# Side-chain swaps in a nanobody against NrdH-redoxin

The target was NrdH-redoxin from the FCB group of bacteria.

Target sequence: MKKVTIYSKPDCHLCDIAKERVLNVQKRVPFELEMVDIRGTQVLFDRYCEKIPVVAIDEQEIFVYRVSEKVLEKKLQE

Starting nanobody, numbered sequentially rather than by an antibody scheme: QVQLVESGGGLVQAGGSLRLSCAASGSIGRILFMGWYRQAPGKQRELVAVISSRGITRYADSVEGRSTISSDNAKNTVYLQLSSLKPEDTAVYYCNAEVLSRDEEGIRYDYWGQGTQVTVSS

Predicted complex (target, then binder):
């Protein structure tokens, strides 16, 4: 089963939209979802502070800022 | 497509300095980040430094205090100044650009240069 990770933080409008779209895809395609708050460590914050949301599949970063449901669904079935 | 050309590598004595350059060409308008990675023989490629289009920088711990990444946006070029070089810094240094896809919203790609050898002798 593939794992989708969303790197985000609170008070991030694009992050909310990305999560909603990822959750919509999850209704159709099974995967494990992990939400990571980049404020959790300095390493995460330094890596992602200008780059959220990031959506990764099995630790490979696929989307930055925005997520297409169609493209995500396609990538999950590859 | 983005092409990246590195220069400035070579042989240097321990304690010395080098300035690496990376010039970007092609579809450069959608570059988000440029940076430098390195790979020593038998090791995995590791981050050295990255700079955003807004000038925000990040460094690996191993080079912090001994390196400076900077950009010349007019020339689409980034520089890595390395100082107080150690034999452990010997590696092939690769330029990287993170680019947003023009065609697929949100999709990102990495582009890599060919690498430039840095050899630090004791």
């Amino acid at each position: 089963m593939k794992k989708v990770t969303i790197y985000s933080k609170p008070d991030c409008h694009l992050c909310d939209i990305a999560k909603e779209r990822v959750l919509n895809v999850q209704k159709r395609v099974p995967f494990e979802l992990e939400m990571v708050d980049i404020r959790g460590t300095q390493v995460l914050f330094d890596r992602y502070c200008e780059k959220i949301p990031v959506v990764a599949i099995d630790e490979q970063e696929i989307f930055v800022y925005r997520v297409s449901e169609k493209v995500l669904e396609k990538k999950l079935q590859e | 497509q983005v092409q990246l050309v590195e220069s400035g590598g070579g042989l240097v004595q321990a304690g010395g300095s080098l300035r690496l350059s990376c010039a970007a060409s092609g579809s450069i308008g959608r570059i988000l980040f440029m940076g430098w990675y390195r790979q020593a023989p038998g090791k995995q490629r590791e981050l050295v430094a990255v700079i955003s289009s807004r000038g925000i920088t990040r460094y690996a711990d191993s080079v912090e205090g001994r390196s400076t990444i900077s950009s010349d946006n007019a020339k689409n070029t980034v520089y890595l100044q390395l100082s107080s070089l150690k034999p452990e810094d010997t590696a092939v240094y690769y330029c990287n650009a993170e680019v947003l896809s023009r065609d697929e919203e949100g999709i990102r790609y990495d582009y890599w240069g060919q690498g430039t050898q840095v050899t630090v002798s004791s």

Nothing was measured in a lab; every structure and outcome here is a computed prediction.

## 1. F33L and I107T

The first candidate changed two binder residues. F33, in CDR1, lay against the target's E50 and K51, while I107, in CDR3, rested on the target's F63 and V71. The pair was strongly disfavored by the calculation. No reliable binding arrangement emerged. A small, polar threonine may have suited the hydrophobic F63 and V71 poorly, but the two swaps could not be judged separately.

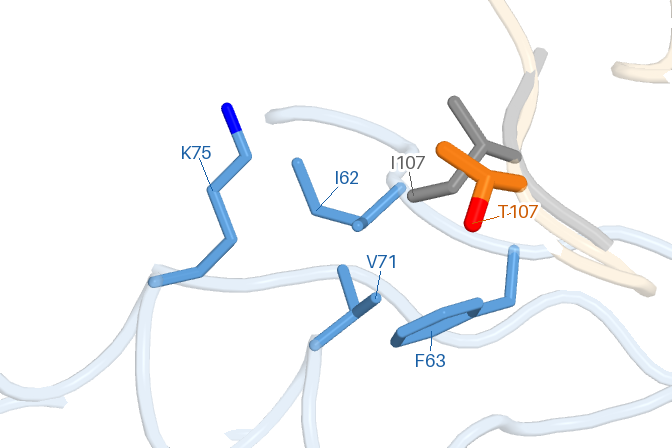
I107T near target I62, F63, V71 and K75, with the old side chain in gray, the new one in orange and target residues in blue. Each close-up shows one of several predicted models, with close polar atoms joined by dashes; the text counts only contacts that most of the models share.

## 2. E105Q and R108Y

Both swaps fell in CDR3. Binder E105 touched target R66. Binder R108 lay along the target strand at E61, I62 and V64, with a salt bridge to E61 and hydrogen bonds to the backbone of E61 and I62, though it was also near the like-charged K51.

Predicted affinity was much lower, and the nanobody could not be placed with confidence. Each swap removed a charge beside an oppositely charged target residue, so either or both could have been responsible.

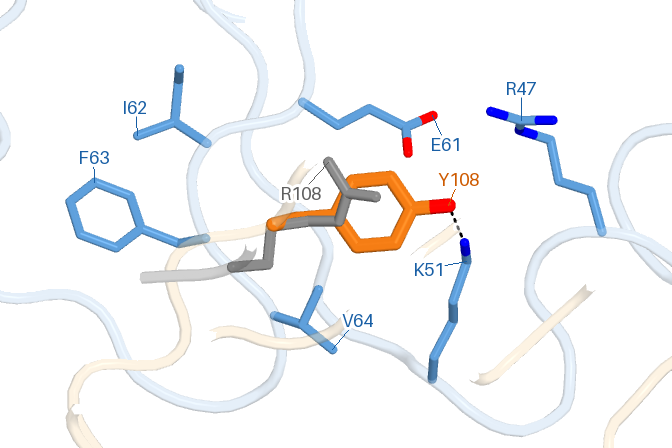
R108Y with target R47, K51, E61, I62, F63 and V64.

## 3. L32I

Binder L32, in CDR1, leaned on target Y65. Replacing it with isoleucine left the modelled interface about as good as before, and the swap was not kept.

I32 only grazed target V64 and Y65. Elsewhere, binder R58 traded its packing against target D46 for C49, while binder L47 met D46 and binder D61 came near that like charge. Position 32 apparently tolerated a differently branched hydrophobic side chain.

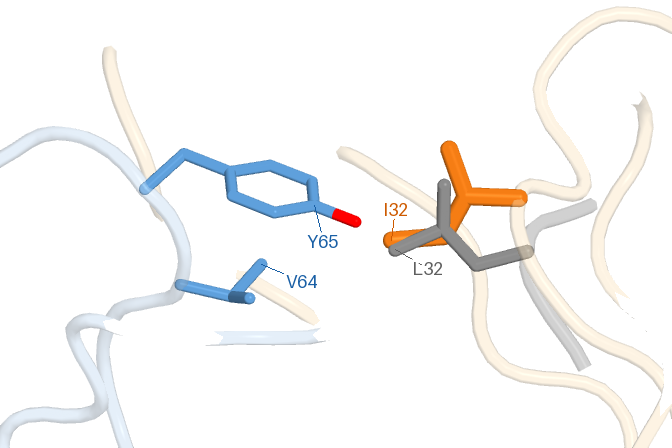
L32I beside target V64 and Y65.

## 4. E105L

This candidate put leucine in place of binder E105, the CDR3 neighbor of target R66. The calculation disfavored it, and no dependable complex was modelled. As a single swap, it showed that position 105 mattered in its own right. An acidic side chain probably complemented the arginine in a way that a hydrocarbon could not.

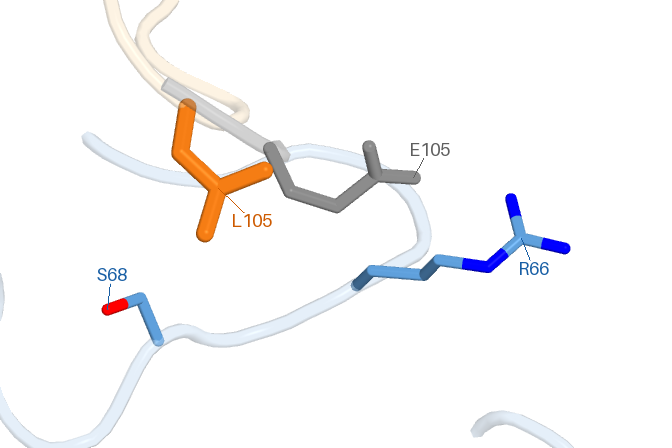
E105L near target R66 and S68.

## 5. E105Q and I107G

Glutamine again replaced binder E105 beside target R66, and glycine replaced binder I107, which covered target F63 and V71. The modelled interface deteriorated sharply, leaving the nanobody's position uncertain. Glycine offered no side chain to cover the hydrophobic patch and may have loosened the loop, although the lost charge at 105 could also have contributed.

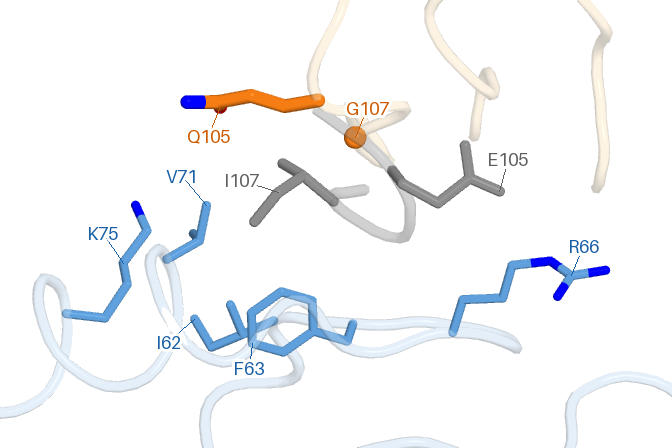
E105Q and I107G, overlaid on the earlier design's pose, with target I62, F63, R66, V71 and K75.

## 6. R108K

Lysine replaced binder R108, which formed a salt bridge with target E61 and ran alongside I62 and V64. Predicted affinity was essentially unchanged, so arginine stayed.

K108 preserved the salt bridge, the backbone hydrogen bond to I62 and the contact with V64, which binder L32 now touched too. It lost the other contacts with E61 and I62 and sat near the target's positive R47 and K51. A long, basic side chain with an undisturbed backbone seemed sufficient.

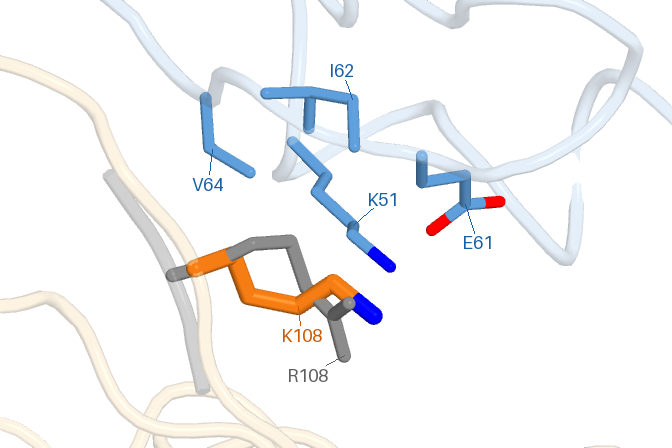
R108K among target K51, E61, I62 and V64.

## 7. G106F

Binder G106, in CDR3, made a backbone-to-backbone hydrogen bond with target V64. With phenylalanine there, predicted affinity was lower, and the model settled on no trustworthy arrangement. Backbone pairing requires a close approach, and glycine can adopt angles that other residues find difficult. Any side chain here may have obstructed the approach or distorted the loop.

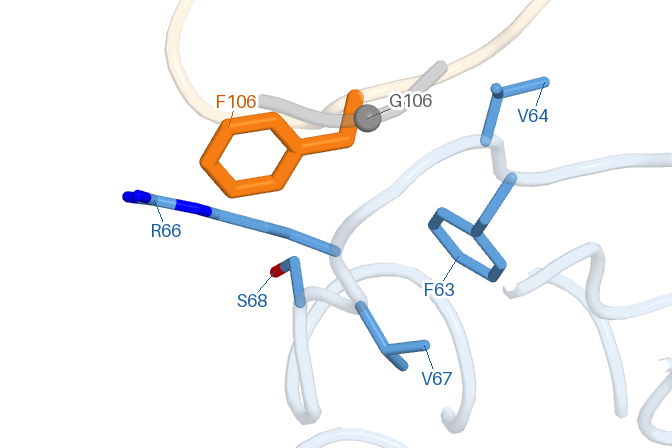
G106F with target F63, V64, R66, V67 and S68.

## 8. L32I and I56V

This candidate combined isoleucine at binder L32, next to target Y65, with valine at binder I56, a CDR2 residue touching target E50. The calculation rated it level with the best design so far, still the starting nanobody.

V56 kept the E50 contact, and I32 again just brushed target V64 and Y65. As before, binder R58 reached target C49 and binder D61 approached target D46. Since L32I alone had been neutral, the extra methyl group of I56 probably contributed little.

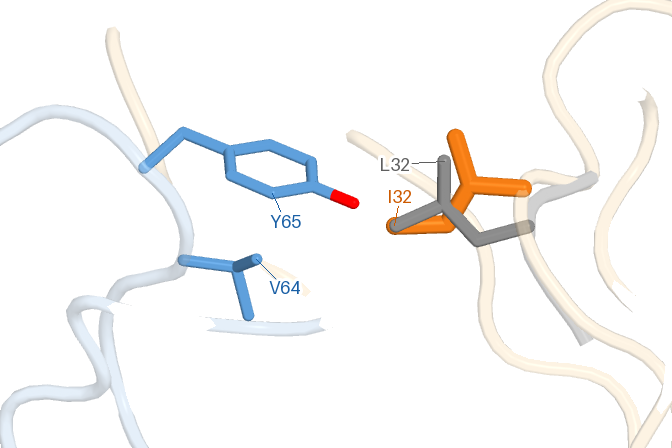
L32I next to target V64 and Y65.

## 9. I56R

Here arginine replaced binder I56, whose only partner was target E50. The modelled interface improved greatly, and this candidate became the best design so far.

R56 formed a salt bridge with target D46 and lay against both C49 and E50. Nearby, binder R54 also came into contact with E50. A side chain able to make polar interactions probably suited this acidic patch better than a purely hydrophobic one.

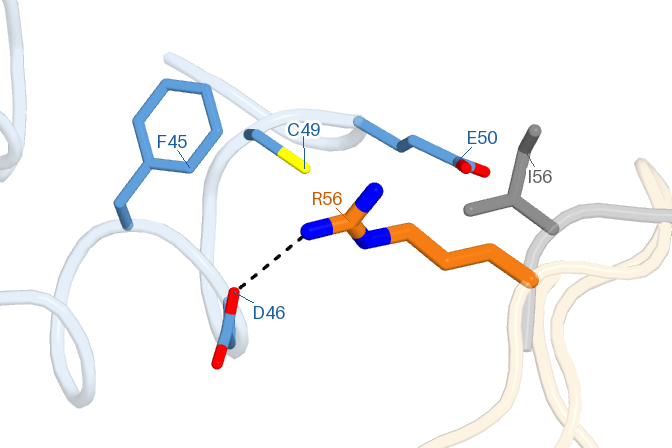
I56R with target F45, D46, C49 and E50.

## 10. R56K

The next swap put lysine at binder R56, which paired with target D46 and touched C49 and E50. It was disfavored by the calculation, and R56 was retained.

K56 still met C49 and E50 but made no salt bridge to D46. Positive charge alone was evidently not enough. Arginine's longer reach and broad hydrogen-bonding group may have let it engage an acid where lysine did not.

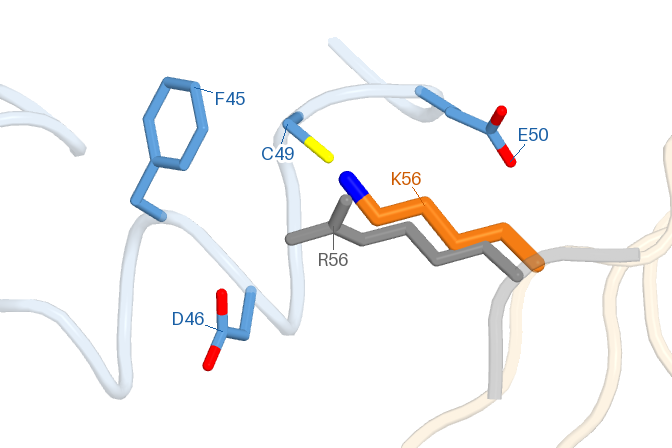
R56K with target F45, D46, C49 and E50.

## 11. G106D

Aspartate replaced binder G106, the backbone partner of target V64. Predicted affinity fell steeply, and no convincing complex was found. A bulky aromatic and a small acid had now both fared poorly here, suggesting that the position needed glycine's compactness or backbone freedom.

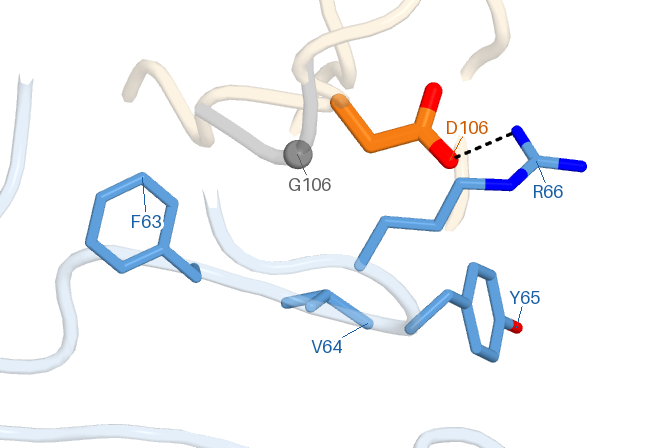
G106D near target F63, V64, Y65 and R66.

## 12. D103R and I107L

Two CDR3 residues changed together. Binder D103 had no persistent target partner, whereas binder I107 sat on target F63 and V71. The calculation favored the pair, and both swaps entered the best design so far.

R103 likewise found no lasting partner, and L107 covered the same two residues. Contacts from binder R54 to target E50 and from binder L100 to target Y65 disappeared. These contacts did not explain the gain, and neither swap could be credited alone.

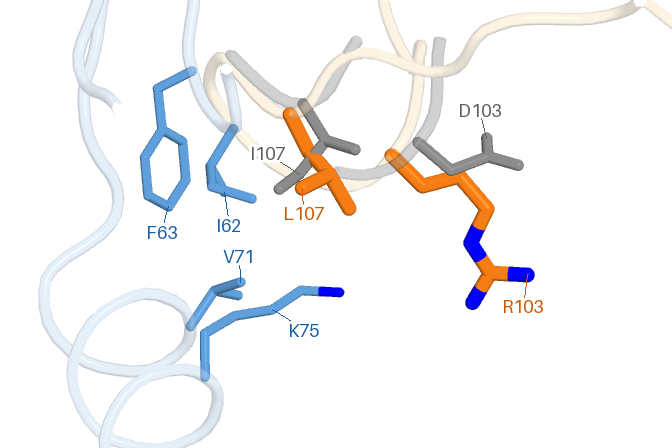
I107L and D103R, with target I62, F63, V71 and K75.

## 13. E98D

Binder E98, in CDR3, formed a salt bridge with target K51 while lying near the like-charged target E61. Shortening it to aspartate made the modelled interface deteriorate markedly.

D98 kept both relationships, but the surroundings shifted. Binder S52 lost its hydrogen bond to target E50, and binder R56 gave up its packing on C49 and E50 while gaining a salt bridge to E50. Binder F33 and R58 picked up target E50 and F45, respectively. Reaching K51 with a shorter side chain may have pulled CDR2 out of its preferred fit.

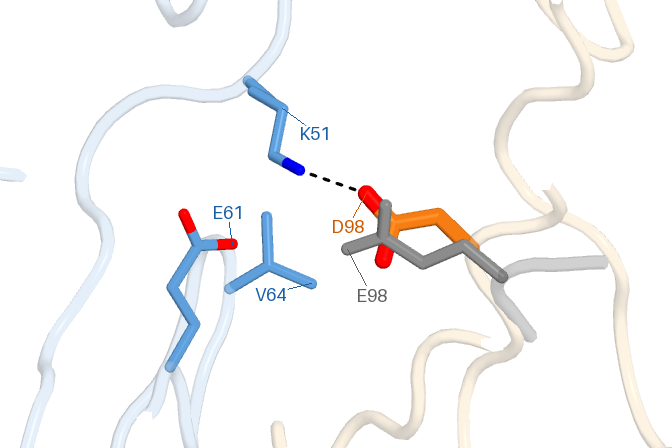
E98D with target K51, E61 and V64.

## 14. L100T

Threonine replaced binder L100, a CDR3 residue in only glancing contact with target V64 and Y65. Predicted affinity was lower, and leucine stayed.

T100 skimmed V64 alone, and binder R30 moved against Y65. Binder R108 lost its hydrogen bond to the target's E61 backbone and its side-chain contact with I62. Despite its light contacts, leucine may have helped hold CDR3 in position along the target strand.

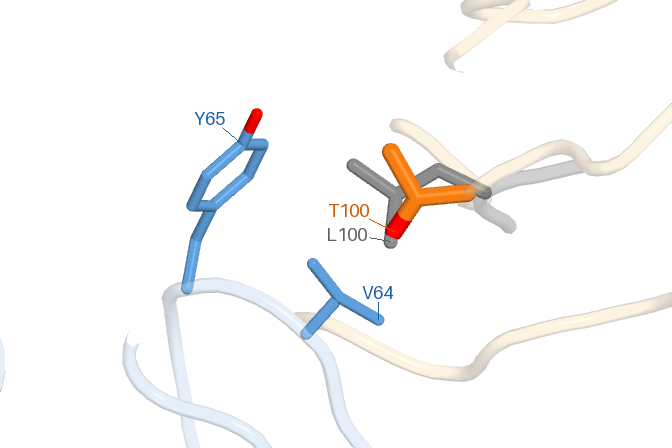
L100T beside target V64 and Y65.

## 15. L32R and R108P

Binder L32, by now resting on target V64 and Y65, became arginine. Binder R108, which lay along target E61, I62 and V64 and paired with the I62 backbone, became proline. The candidate was heavily disfavored by the calculation and yielded no reliable placement.

Proline lacks the amide hydrogen used in strand pairing, and R32 would have brought a charge to a largely hydrophobic spot. Either could have accounted for the loss.

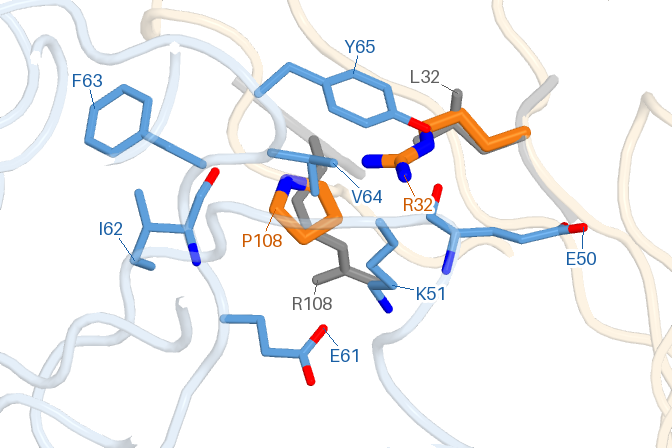
R108P and L32R, overlaid on the earlier design's pose, with target E50, K51, E61, I62, F63, V64 and Y65.

## 16. R56H

Histidine replaced binder R56, the partner of target D46, C49 and E50. The modelled interface held steady overall, and the best design so far kept arginine.

H56 lost D46 and C49 but lay against E50 and hydrogen-bonded to it. The D46 salt bridge was therefore dispensable. What arginine and histidine shared, and lysine had lacked, was a direct polar interaction with one of the two acids, which may have been the real requirement.

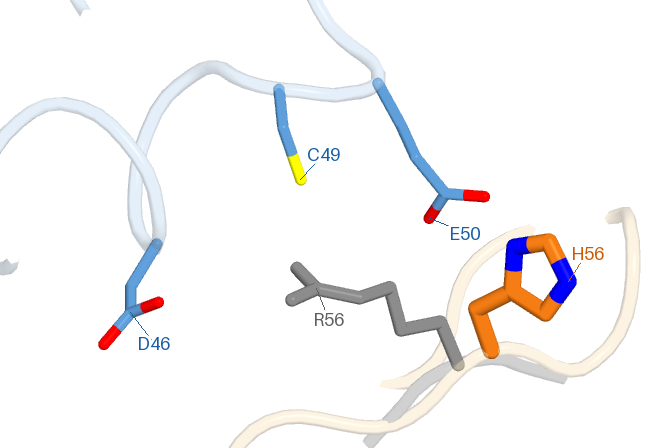
R56H with target D46, C49 and E50.

## 17. F33Q

Glutamine replaced binder F33 in CDR1, which at this stage touched only target K51. Predicted affinity was higher, and the swap was kept.

Q33 made no consistent target contact. Binder R54 regained target E50 and binder L100 regained Y65, while binder L107 lost F63. Removing a bulky ring from beside charged residues may have let the loops settle, but the contacts gave no firm explanation.

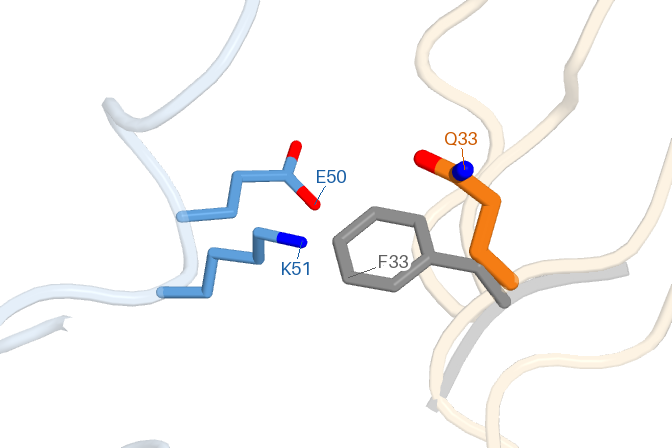
F33Q near target E50 and K51.

## What the predictions favored

The best design overall was candidate 17, carrying F33Q, I56R, D103R and I107L. Its interface was confidently modelled, and its predicted affinity was far higher than at the start.

Final sequence: QVQLVESGGGLVQAGGSLRLSCAASGSIGRILQMGWYRQAPGKQRELVAVISSRGRTRYADSVEGRSTISSDNAKNTVYLQLSSLKPEDTAVYYCNAEVLSRREEGLRYDYWGQGTQVTVSS

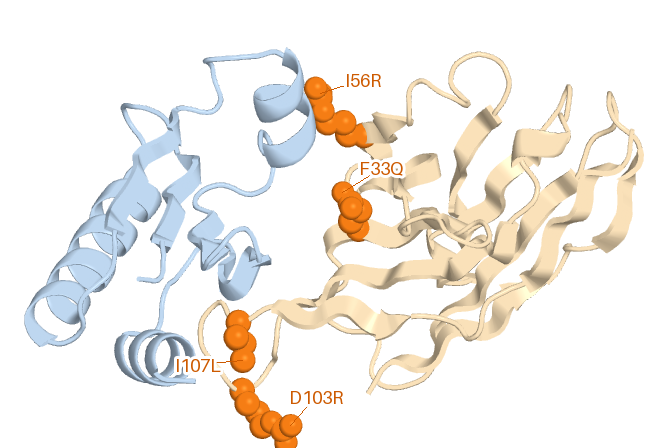
The whole final complex, with the target in pale blue, the binder in pale orange and side chains that differ from the start as orange spheres.

At the target's acidic D46 and E50, the predictions favored arginine or histidine at binder position 56, supported by a hydrogen bond from binder S52 and contacts from binder R54 and R58. Target K51 was best served by the full length of binder E98, with glutamine preferred over phenylalanine at nearby binder position 33.

Along the target strand from E61 to V64, they favored backbone pairing through glycine at binder position 106 and a long, basic residue at 108. Hydrophobic side chains at binder positions 32 and 100 suited target V64 and Y65. Glutamate was preferred at binder position 105, which in the final model touched target R66 and formed a salt bridge with R21. Leucine or isoleucine was the safer choice at binder position 107, although its contacts had faded by the end.

The single swaps to avoid were phenylalanine or aspartate at binder position 106, aspartate at 98, leucine at 105, threonine at 100 and lysine in place of R56. Threonine or glycine at 107, tyrosine or proline at 108, glutamine at 105, leucine at 33 and arginine at 32 appeared only in disfavored pairs, so each remained suspect without being individually ruled out.